Antibody variants against an acyl carrier protein

The target was the acyl carrier protein of Photorhabdus luminescens: MNQLEIVARESLVASLTISITAQAISLQENMSDAYGLTSLNKVLFITSLCNKMKIDLSRFTEDDLENMRTLGNVIDILSAHAAT

The starting Fv, with heavy (HC) and light (LC) chains each numbered sequentially, was: VH: QVQLVQSGAEVKKPGASVKVSCKASGYDFTLYNLSWVRQAPGQGIEWMGWIGPYSGSTNYAQKVQGRVTMTTDRSTSTAYMDLRSLRSDDTAVYYCARSVSPFYDDEDGLHNMEVWGQGTTVTVSS VL: DVVMTQSPLSLPVTLGQPASISCRSSQSLQDSNGDNYLNWFQQRPGQSPRRLIYKASNRDSGVPDRFSGSGSGTDFTLKISRVEAEDVGFYYCMQDQKLRRTFGGGTKVEIK

Computed backbone of the complex, before any changes:
């Protein structure tokens, strides 16, 4: 499991109101439907993840954020915006 | 060594479909996005889209949106680009390229389109 | 989509002389960290493209130091300090600031 996935799983769990382990998160489930991720908490999750990975959030369009429906989508999209 | 090997040349008629394959080796296929580009004869490079390794997330260029499907098979480390409803102006050399490394402490996460396949010539003629 | 404009379209050069290629984007390629997401590619005749420069000014591994990139924001330049016969081919800029990448139209470098 690469560092981006590890941090993404941990950041998502920290942004949820339910009790779930990072390992139990499915990469394929819609985060709102499966884990109750609210629109506000999704913004906080992505902001926290981008800060930890040193990604400038302003590079993402509103459509990019809309396409972040599953954790797998988040990892795919962030991987496309690689930075040091 | 990192390598991308593409399927062979194709000749198609207008209205048909083509599926080009891109087999990756020498790196962890699940860590990198793949991009597809094409180059019509005597013309520049046109970006077609990318596909992500974790969930197969895709982003397609507007010009081919609705006609292209990009997929991967993790068990064979192979990416596919399926272009439908072919027209004569789809005649081009199609390339796959490793577009983005994951974010890590090393420089692999900073390079986009670092490695290219050899190209696949697709000719669309009546 | 971000529009990338290259000039010149054709650049005949004398061996051993410098060459300069310009690329302009329709919007800034610079992020809040100061990085500029502009890449330069070389395509020799009959070959796949090869990346030369990433993040505006960083040479890829194995790229000769006669190649240099500069610029920021919307205006970028690729320079070849002394053109060699092997530098003949096409050169393309490409932005990856956005998920939807775009290429410049290309510049043909040839020996006159």
């Amino acid at each position: 499991m690469n560092q981006l996935e590890i941090v993404a799983r941990e950041s998502l769990v920290a942004s949820l109101t339910i009790s779930i382990t990072a390992q139990a998160i499915s990469l394929q489930e819609n985060m709102s439907d499966a884990y109750g991720l609210t629109s506000l908490n999704k913004v906080l999750f992505i902001t926290s993840l981008c800060n930890k990975m040193k990604i400038d959030l302003s590079r993402f369009t509103e459509d990019d954020l809309e396409n972040m429906r599953t954790l797998g989508n988040v990892i795919d999209i962030l991987s496309a915006h690689a930075a040091t | 060594q990192v390598q991308l090997v593409q399927s062979g040349a194709e000749v198609k008629k207008p209205g048909a479909s083509v599926k080009v394959s891109c087999k990756a080796s020498g790196y962890d296929f699940t860590l990198y996005n793949l991009s597809w580009v094409r180059q019509a004869p005597g013309q520049g490079i046109e970006w077609m889209g990318w596909i992500g390794p974790y969930s197969g997330s895709t982003n397609y260029a507007q010009k081919v949106q609705g006609r292209v499907t990009m997929t991967t098979d993790r068990s064979t480390s192979t990416a596919y680009m399926d272009l439908r409803s072919l027209r004569s102006d789809d005649t081009a050399v199609y390339y796959c390229a490793r577009s983005v490394s994951p974010f890590y402490d090393d420089e692999d996460g900073l390079h986009n389109m670092e490695v290219w396949g050899q190209g696949t010539t697709v000719t669309v003629s009546s | 989509d971000v529009v990338m404009t290259q000039s010149p379209l054709s650049l005949p050069v004398t061996l051993g002389q410098p060459a300069s290629i310009s690329c302009r984007s329709s919007q800034s390629l610079q992020d809040s960290n100061g990085d500029n997401y502009l890449n330069w590619f070389q395509q020799r005749p009959g070959q796949s493209p090869r990346r030369l420069i990433y993040k505006a000014s960083n040479r890829d591994s194995g790229v000769p130091d006669r190649f240099s990139g500069s610029g920021s924001g919307t205006d970028f330049t690729l320079k070849i300090s002394r053109v060699e016969a092997e530098d003949v081919g096409f050169y393309y800029c490409m932005q990856d600031q956005k998920l939807r990448r775009t290429f410049g139209g290309g510049t043909k470098v040839e020996i006159k």

All structures and outcomes here were predicted by computer, and none was measured in an assay.

1. With HC G52→R + HC Y104→M, predicted affinity fell sharply. In CDR-H2, G52 had grazed the target's D76, while Y104 in CDR-H3 had hydrogen-bonded to the target's N2. The variant had no reliable binding pose. Arginine may have been too bulky, and methionine lacked tyrosine's hydroxyl, but the two effects could not be separated.

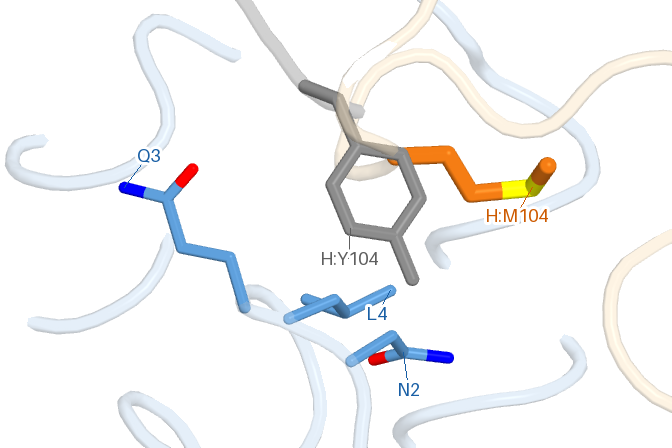
HC Y104→M is overlaid on the parent's pose near target N2, Q3 and L4, with the old side chain gray, the new one orange and target residues blue. Here and below, any dashes link polar atoms that lie close in one sampled model; a bond that most other predictions lack is treated as absent in the text.

2. HC S55→K + HC V100→I made the modelled interaction much weaker. Lysine kept serine's contact with target G72 and its backbone hydrogen bond to D76, and neither residue at HC 100 touched the target consistently. HC Y54 lost a hydrogen bond to target E5, while LC K55 reached target T84. These small shifts hardly explained the loss.

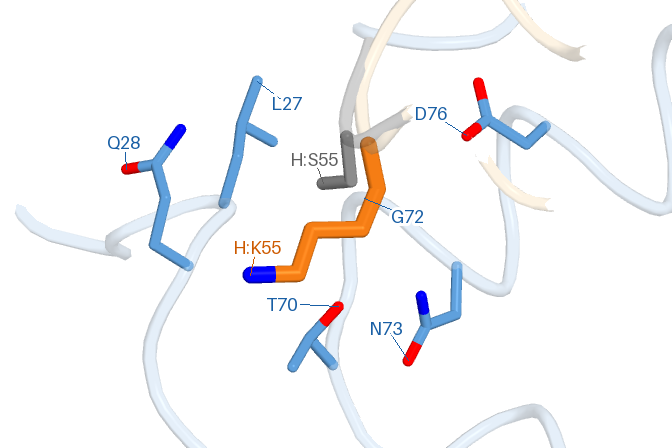
HC S55→K is shown with target L27, Q28, G72 and D76.

3. HC S101→N + LC D96→S was predicted to improve binding. In CDR-L3, serine kept the backbone bond to target R59, and also lay against target T84 and hydrogen-bonded to its backbone. Removing a negative charge may have eased the approach to the target's C-terminus. HC N101 only brushed target N2. Elsewhere, LC N33 gained a bond to the target's K54 backbone, LC Q97 gained one to R59, and HC Y54 met G72. Both substitutions were carried into the new parent.

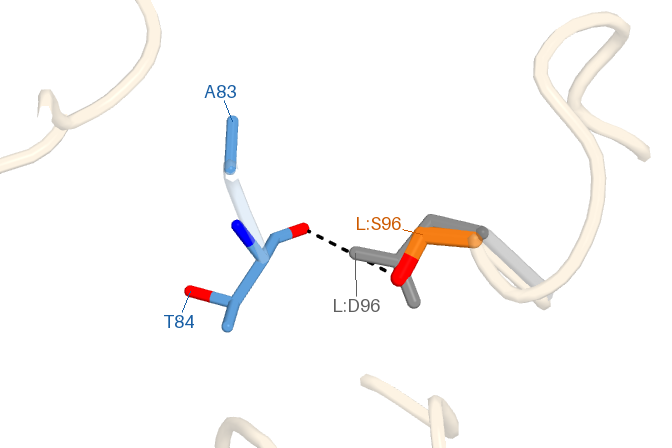
LC D96→S is shown with target A83 and T84.

4. The modelled interface deteriorated severely with HC G52→Y + LC R101→V. No dependable pose remained. Valine could not reproduce the arginine's hydrogen bond to the target's A80 backbone, and an aromatic ring may have crowded CDR-H2 beside target D76. Either could have been responsible.

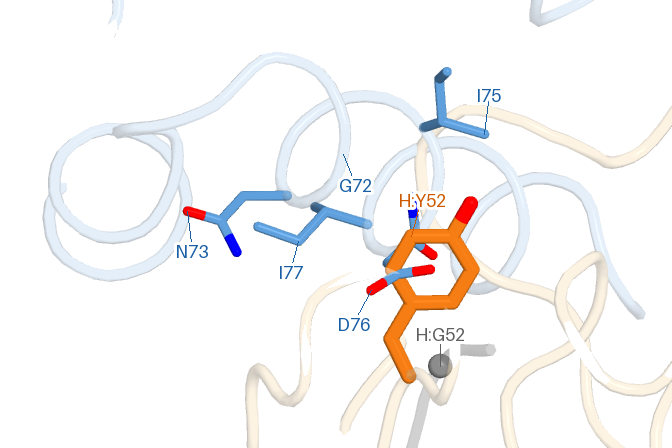
HC G52→Y is overlaid on the parent's pose near target G72, I75 and D76.

5. HC G56→R + HC F103→S gave a poorer predicted binder. Arginine preserved the backbone bond to target D76. At the tip of CDR-H3, however, phenylalanine had rested on a hydrophobic patch formed by target L4, M53, I55 and A82, and the small, polar serine made no lasting contact. Uncovering that patch was the likelier cause.

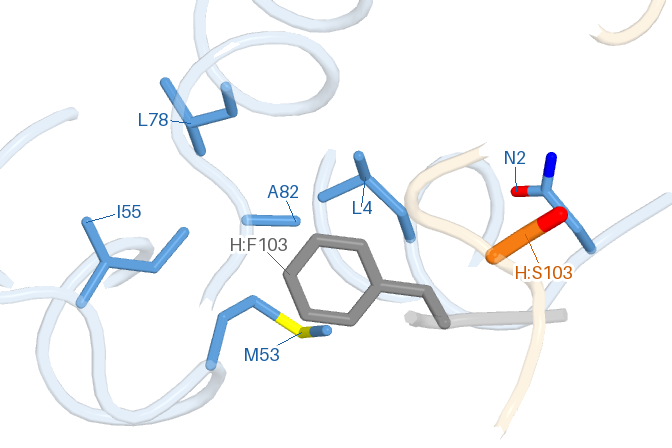
HC F103→S is shown with target L4, M53, I55 and A82.

6. HC P53→A + LC L99→N was predicted to impair binding greatly. The proline had only skimmed target D76, whereas the leucine had lain against target A80 and H81. The variant could not be placed with confidence. Plausibly, alanine loosened CDR-H2, or asparagine was too polar for leucine's site.

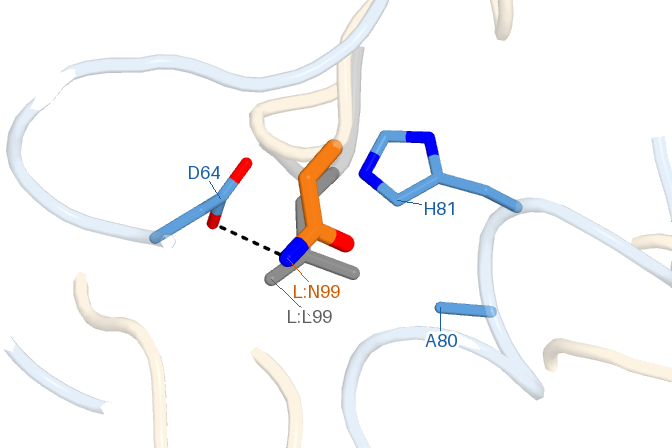
LC L99→N is shown with target D64, A80 and H81.

7. Predicted affinity dropped steeply with HC G52→N + HC P53→K. Both original residues had touched target D76 only lightly, yet no trustworthy pose survived. Glycine permits unusual backbone angles and proline restricts them, so this pair may have shaped the loop that held D76.

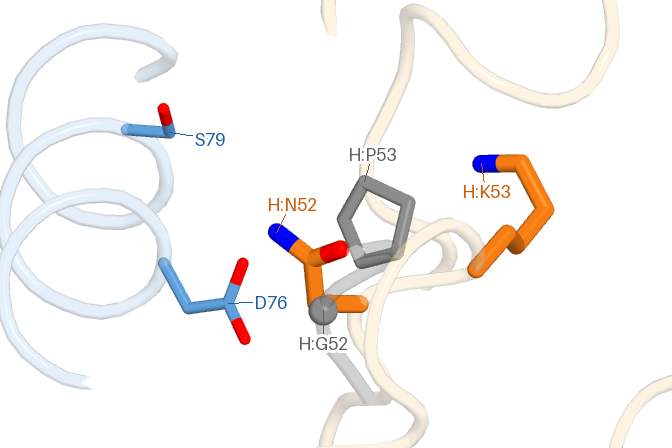
HC G52→N + HC P53→K is shown with target D76 and S79.

8. For HC F103→M + LC D31→E, the modelled interaction was far weaker. Methionine reached the same hydrophobic patch as phenylalanine. Glutamate in CDR-L1 added a salt bridge to target R59, though it remained near the like-charged D56. Elsewhere, HC Y54 left target G72, and HC S55 and LC N33 lost bonds to the target backbone at L27 and K54, respectively. The contacts explained little of so large a loss, but a new salt bridge evidently guaranteed nothing.

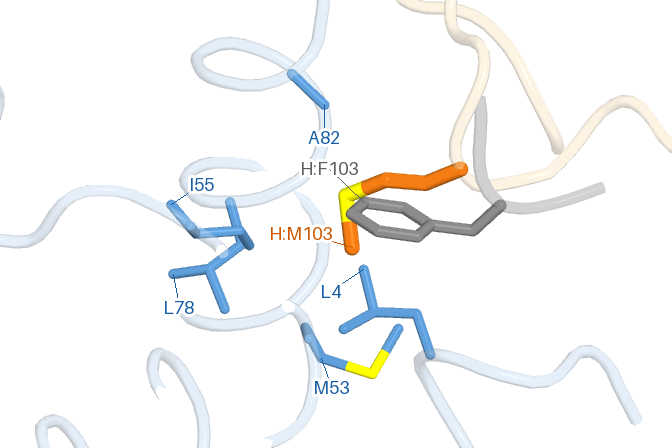
HC F103→M is shown with target L4, M53, I55 and A82.

9. HC S55→N + LC Q97→E produced a much poorer predicted binder. Asparagine kept serine's contacts with target T70, G72 and D76 but lost the bond to the L27 backbone. Glutamine had packed against target R59 and bonded to it through both side chain and backbone; glutamate, despite its complementary charge, scarcely reached it. LC N33 and LC K98 also lost bonds to the target backbone. A loosened hold around R59 may have contributed.

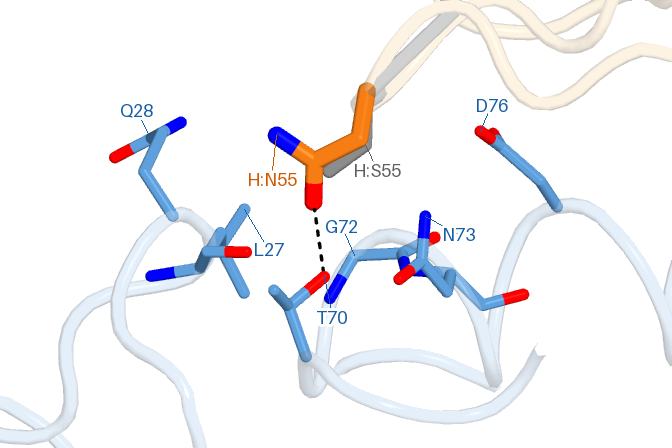
HC S55→N is shown with target L27, T70, G72 and D76.

10. HC L31→F + LC K55→N left predicted affinity essentially unchanged. Phenylalanine in CDR-H1 leaned on target N2 as leucine had, and asparagine in CDR-L2 gave up lysine's contact with target T84. Both positions seemed tolerant, unless their effects cancelled. The parent was retained.

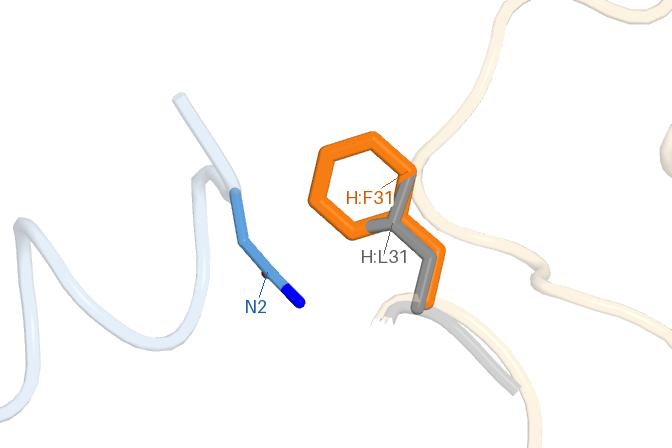
HC L31→F is shown with target N2.

11. With HC G52→T + LC L99→M, the modelled interface deteriorated drastically. The pose again became uncertain, obscuring the fate of leucine's contacts with target A80 and H81. Methionine was a conservative replacement, so suspicion fell more on threonine, whose branched side chain may not have fitted beside target D76.

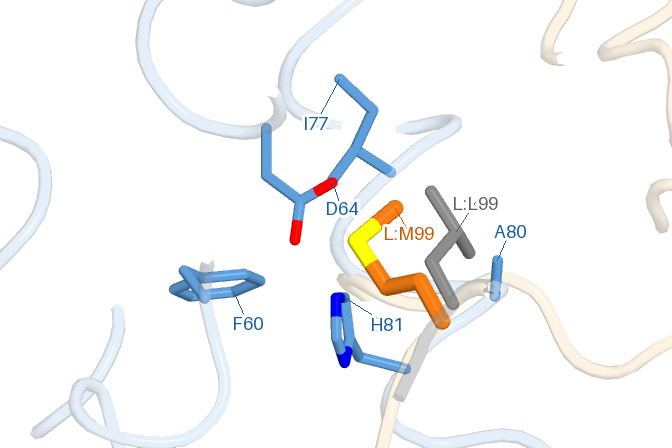
LC L99→M is overlaid on the parent's pose near target D64, A80 and H81.

12. The modelled interaction weakened with HC P102→T + LC Y54→M. Threonine traded proline's packing on target A82 and A83 for a bond to the A82 backbone. Methionine barely reached target T84, which the framework tyrosine had lain against. HC Y104 gained contact with target N2, but CDR-H2 lost contacts with G72 and L27. The new hydrogen bond apparently did not make up for reduced packing on the target's tail.

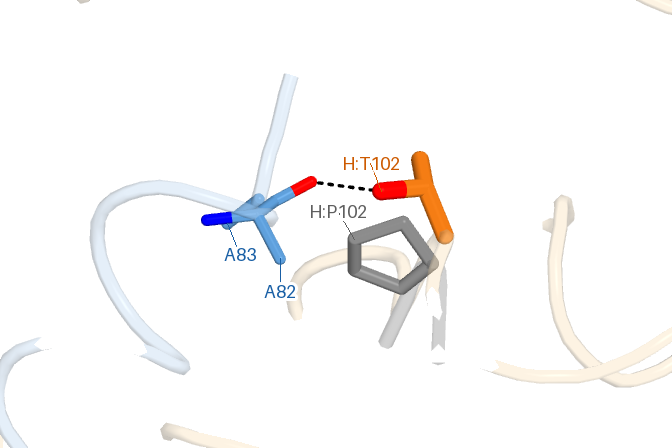
HC P102→T is shown with target A82 and A83.

13. HC N33→D + HC G52→D sent predicted affinity far down. Asparagine in CDR-H1 had rested on target A80, and the variant had no credible pose. Two carboxylates near target D76 could have been repelled. However, five chemically varied replacements of G52 had now lost the pose, suggesting a need for glycine's size or flexibility, although each came with another substitution.

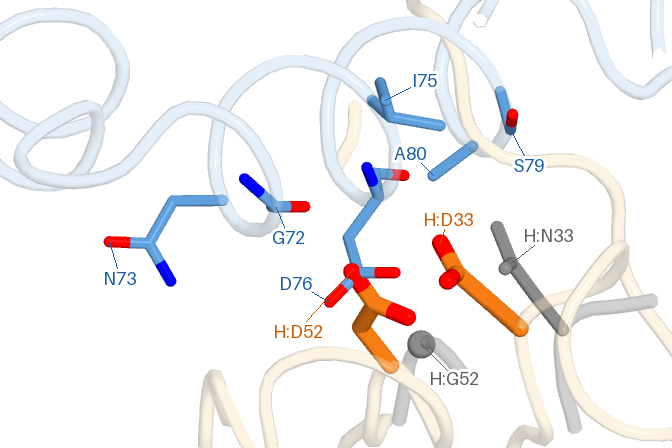
HC N33→D + HC G52→D is overlaid on the parent's pose near target D76, S79 and A80.

14. HC S57→G + LC M94→L made little difference to predicted binding. Glycine gave up serine's hydrogen bonds to target N73 and D76, and HC G56 lost its bond to D76. HC S55 let go of target L27 and formed new bonds to N73 and D76, perhaps compensating. Leucine in CDR-L3 lost only a faint contact with target T84. The parent stayed.

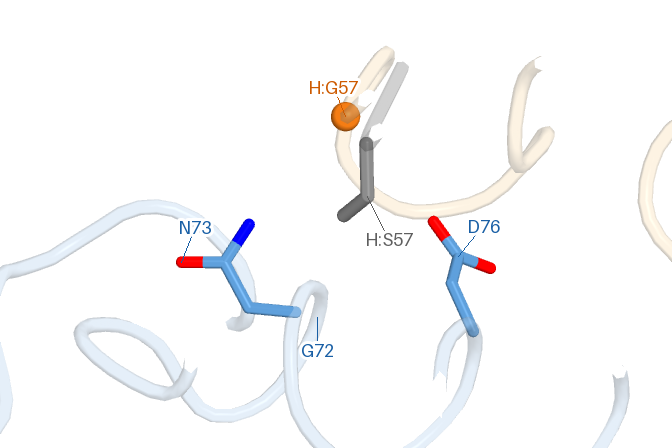
HC S57→G is shown with target G72, N73 and D76.

15. A far poorer predicted binder resulted from HC S55→D + LC Q97→V. No convincing pose was found. Valine could not supply glutamine's side-chain bond to target R59, and aspartate would have put a negative charge near target D76. Since lysine and asparagine at HC 55 had also accompanied large losses, that site may have favored serine's small size.

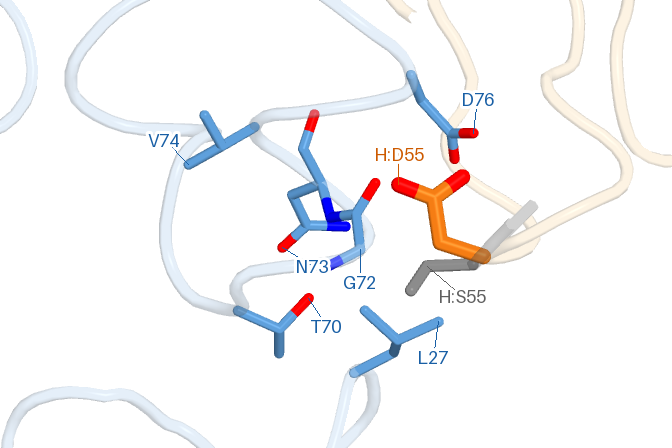
HC S55→D is overlaid on the parent's pose near target L27, T70, G72 and D76.

16. With HC Y54→V + HC V100→P, predicted affinity rose. Valine gave up tyrosine's hydrogen bonds to target N2 and E5 and its packing on E5 and I75. It kept L27, G72 and the backbone bond to D76, and added a backbone bond to Q28. HC S55 switched its bond from target L27 to Q28. Proline touched target A83 less than valine had, but HC F103 gained a backbone-to-backbone bond with target Q3. The smaller residue may have let CDR-H2 settle, or proline may have stiffened CDR-H3. Both were kept.

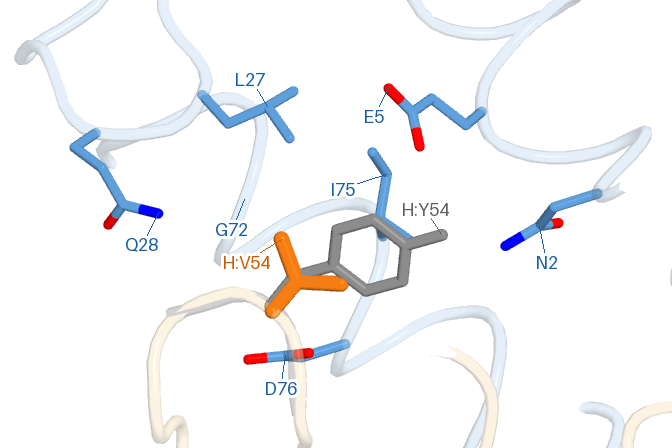
HC Y54→V is shown with target N2, E5, L27, Q28, G72 and D76.

The best design combined HC Y54→V + HC V100→P + HC S101→N + LC D96→S. It had a confidently modelled interface and was a far better predicted binder than the start.

Its sequence was: VH: QVQLVQSGAEVKKPGASVKVSCKASGYDFTLYNLSWVRQAPGQGIEWMGWIGPVSGSTNYAQKVQGRVTMTTDRSTSTAYMDLRSLRSDDTAVYYCARSPNPFYDDEDGLHNMEVWGQGTTVTVSS VL: DVVMTQSPLSLPVTLGQPASISCRSSQSLQDSNGDNYLNWFQQRPGQSPRRLIYKASNRDSGVPDRFSGSGSGTDFTLKISRVEAEDVGFYYCMQSQKLRRTFGGGTKVEIK

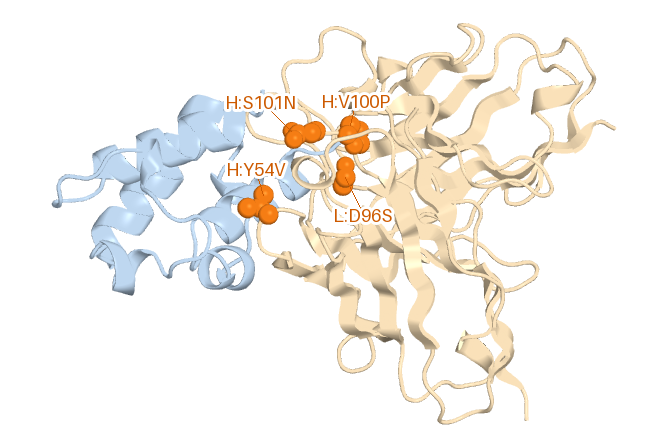
The final complex is shown with the target pale blue, the binder pale orange and the side chains that differ from the start as orange spheres.

Because substitutions always came in pairs, preferences at single positions remained inferences. Around target D76, the predictions favored a compact CDR-H2: glycine at HC 52, proline at 53, valine at 54 and serine at 55, with backbone hydrogen bonds from 54 through 57 and HC W50 packed alongside. They favored phenylalanine at HC 103 on the target's L4, M53, I55 and A82 patch, and leucine at LC 99 and arginine at LC 101 against target A80. Target R59 was best met by neutral hydrogen-bonding partners, LC Y37 and Q97, and the target's tail by a small polar residue at LC 96 with packing from HC P102 and LC Y54.

The predictions argued against any side chain at HC 52, larger or charged residues at HC 55, and small polar residues in place of hydrophobic packing. Acidic substitutions near R59 brought no predicted benefit, even when a salt bridge formed.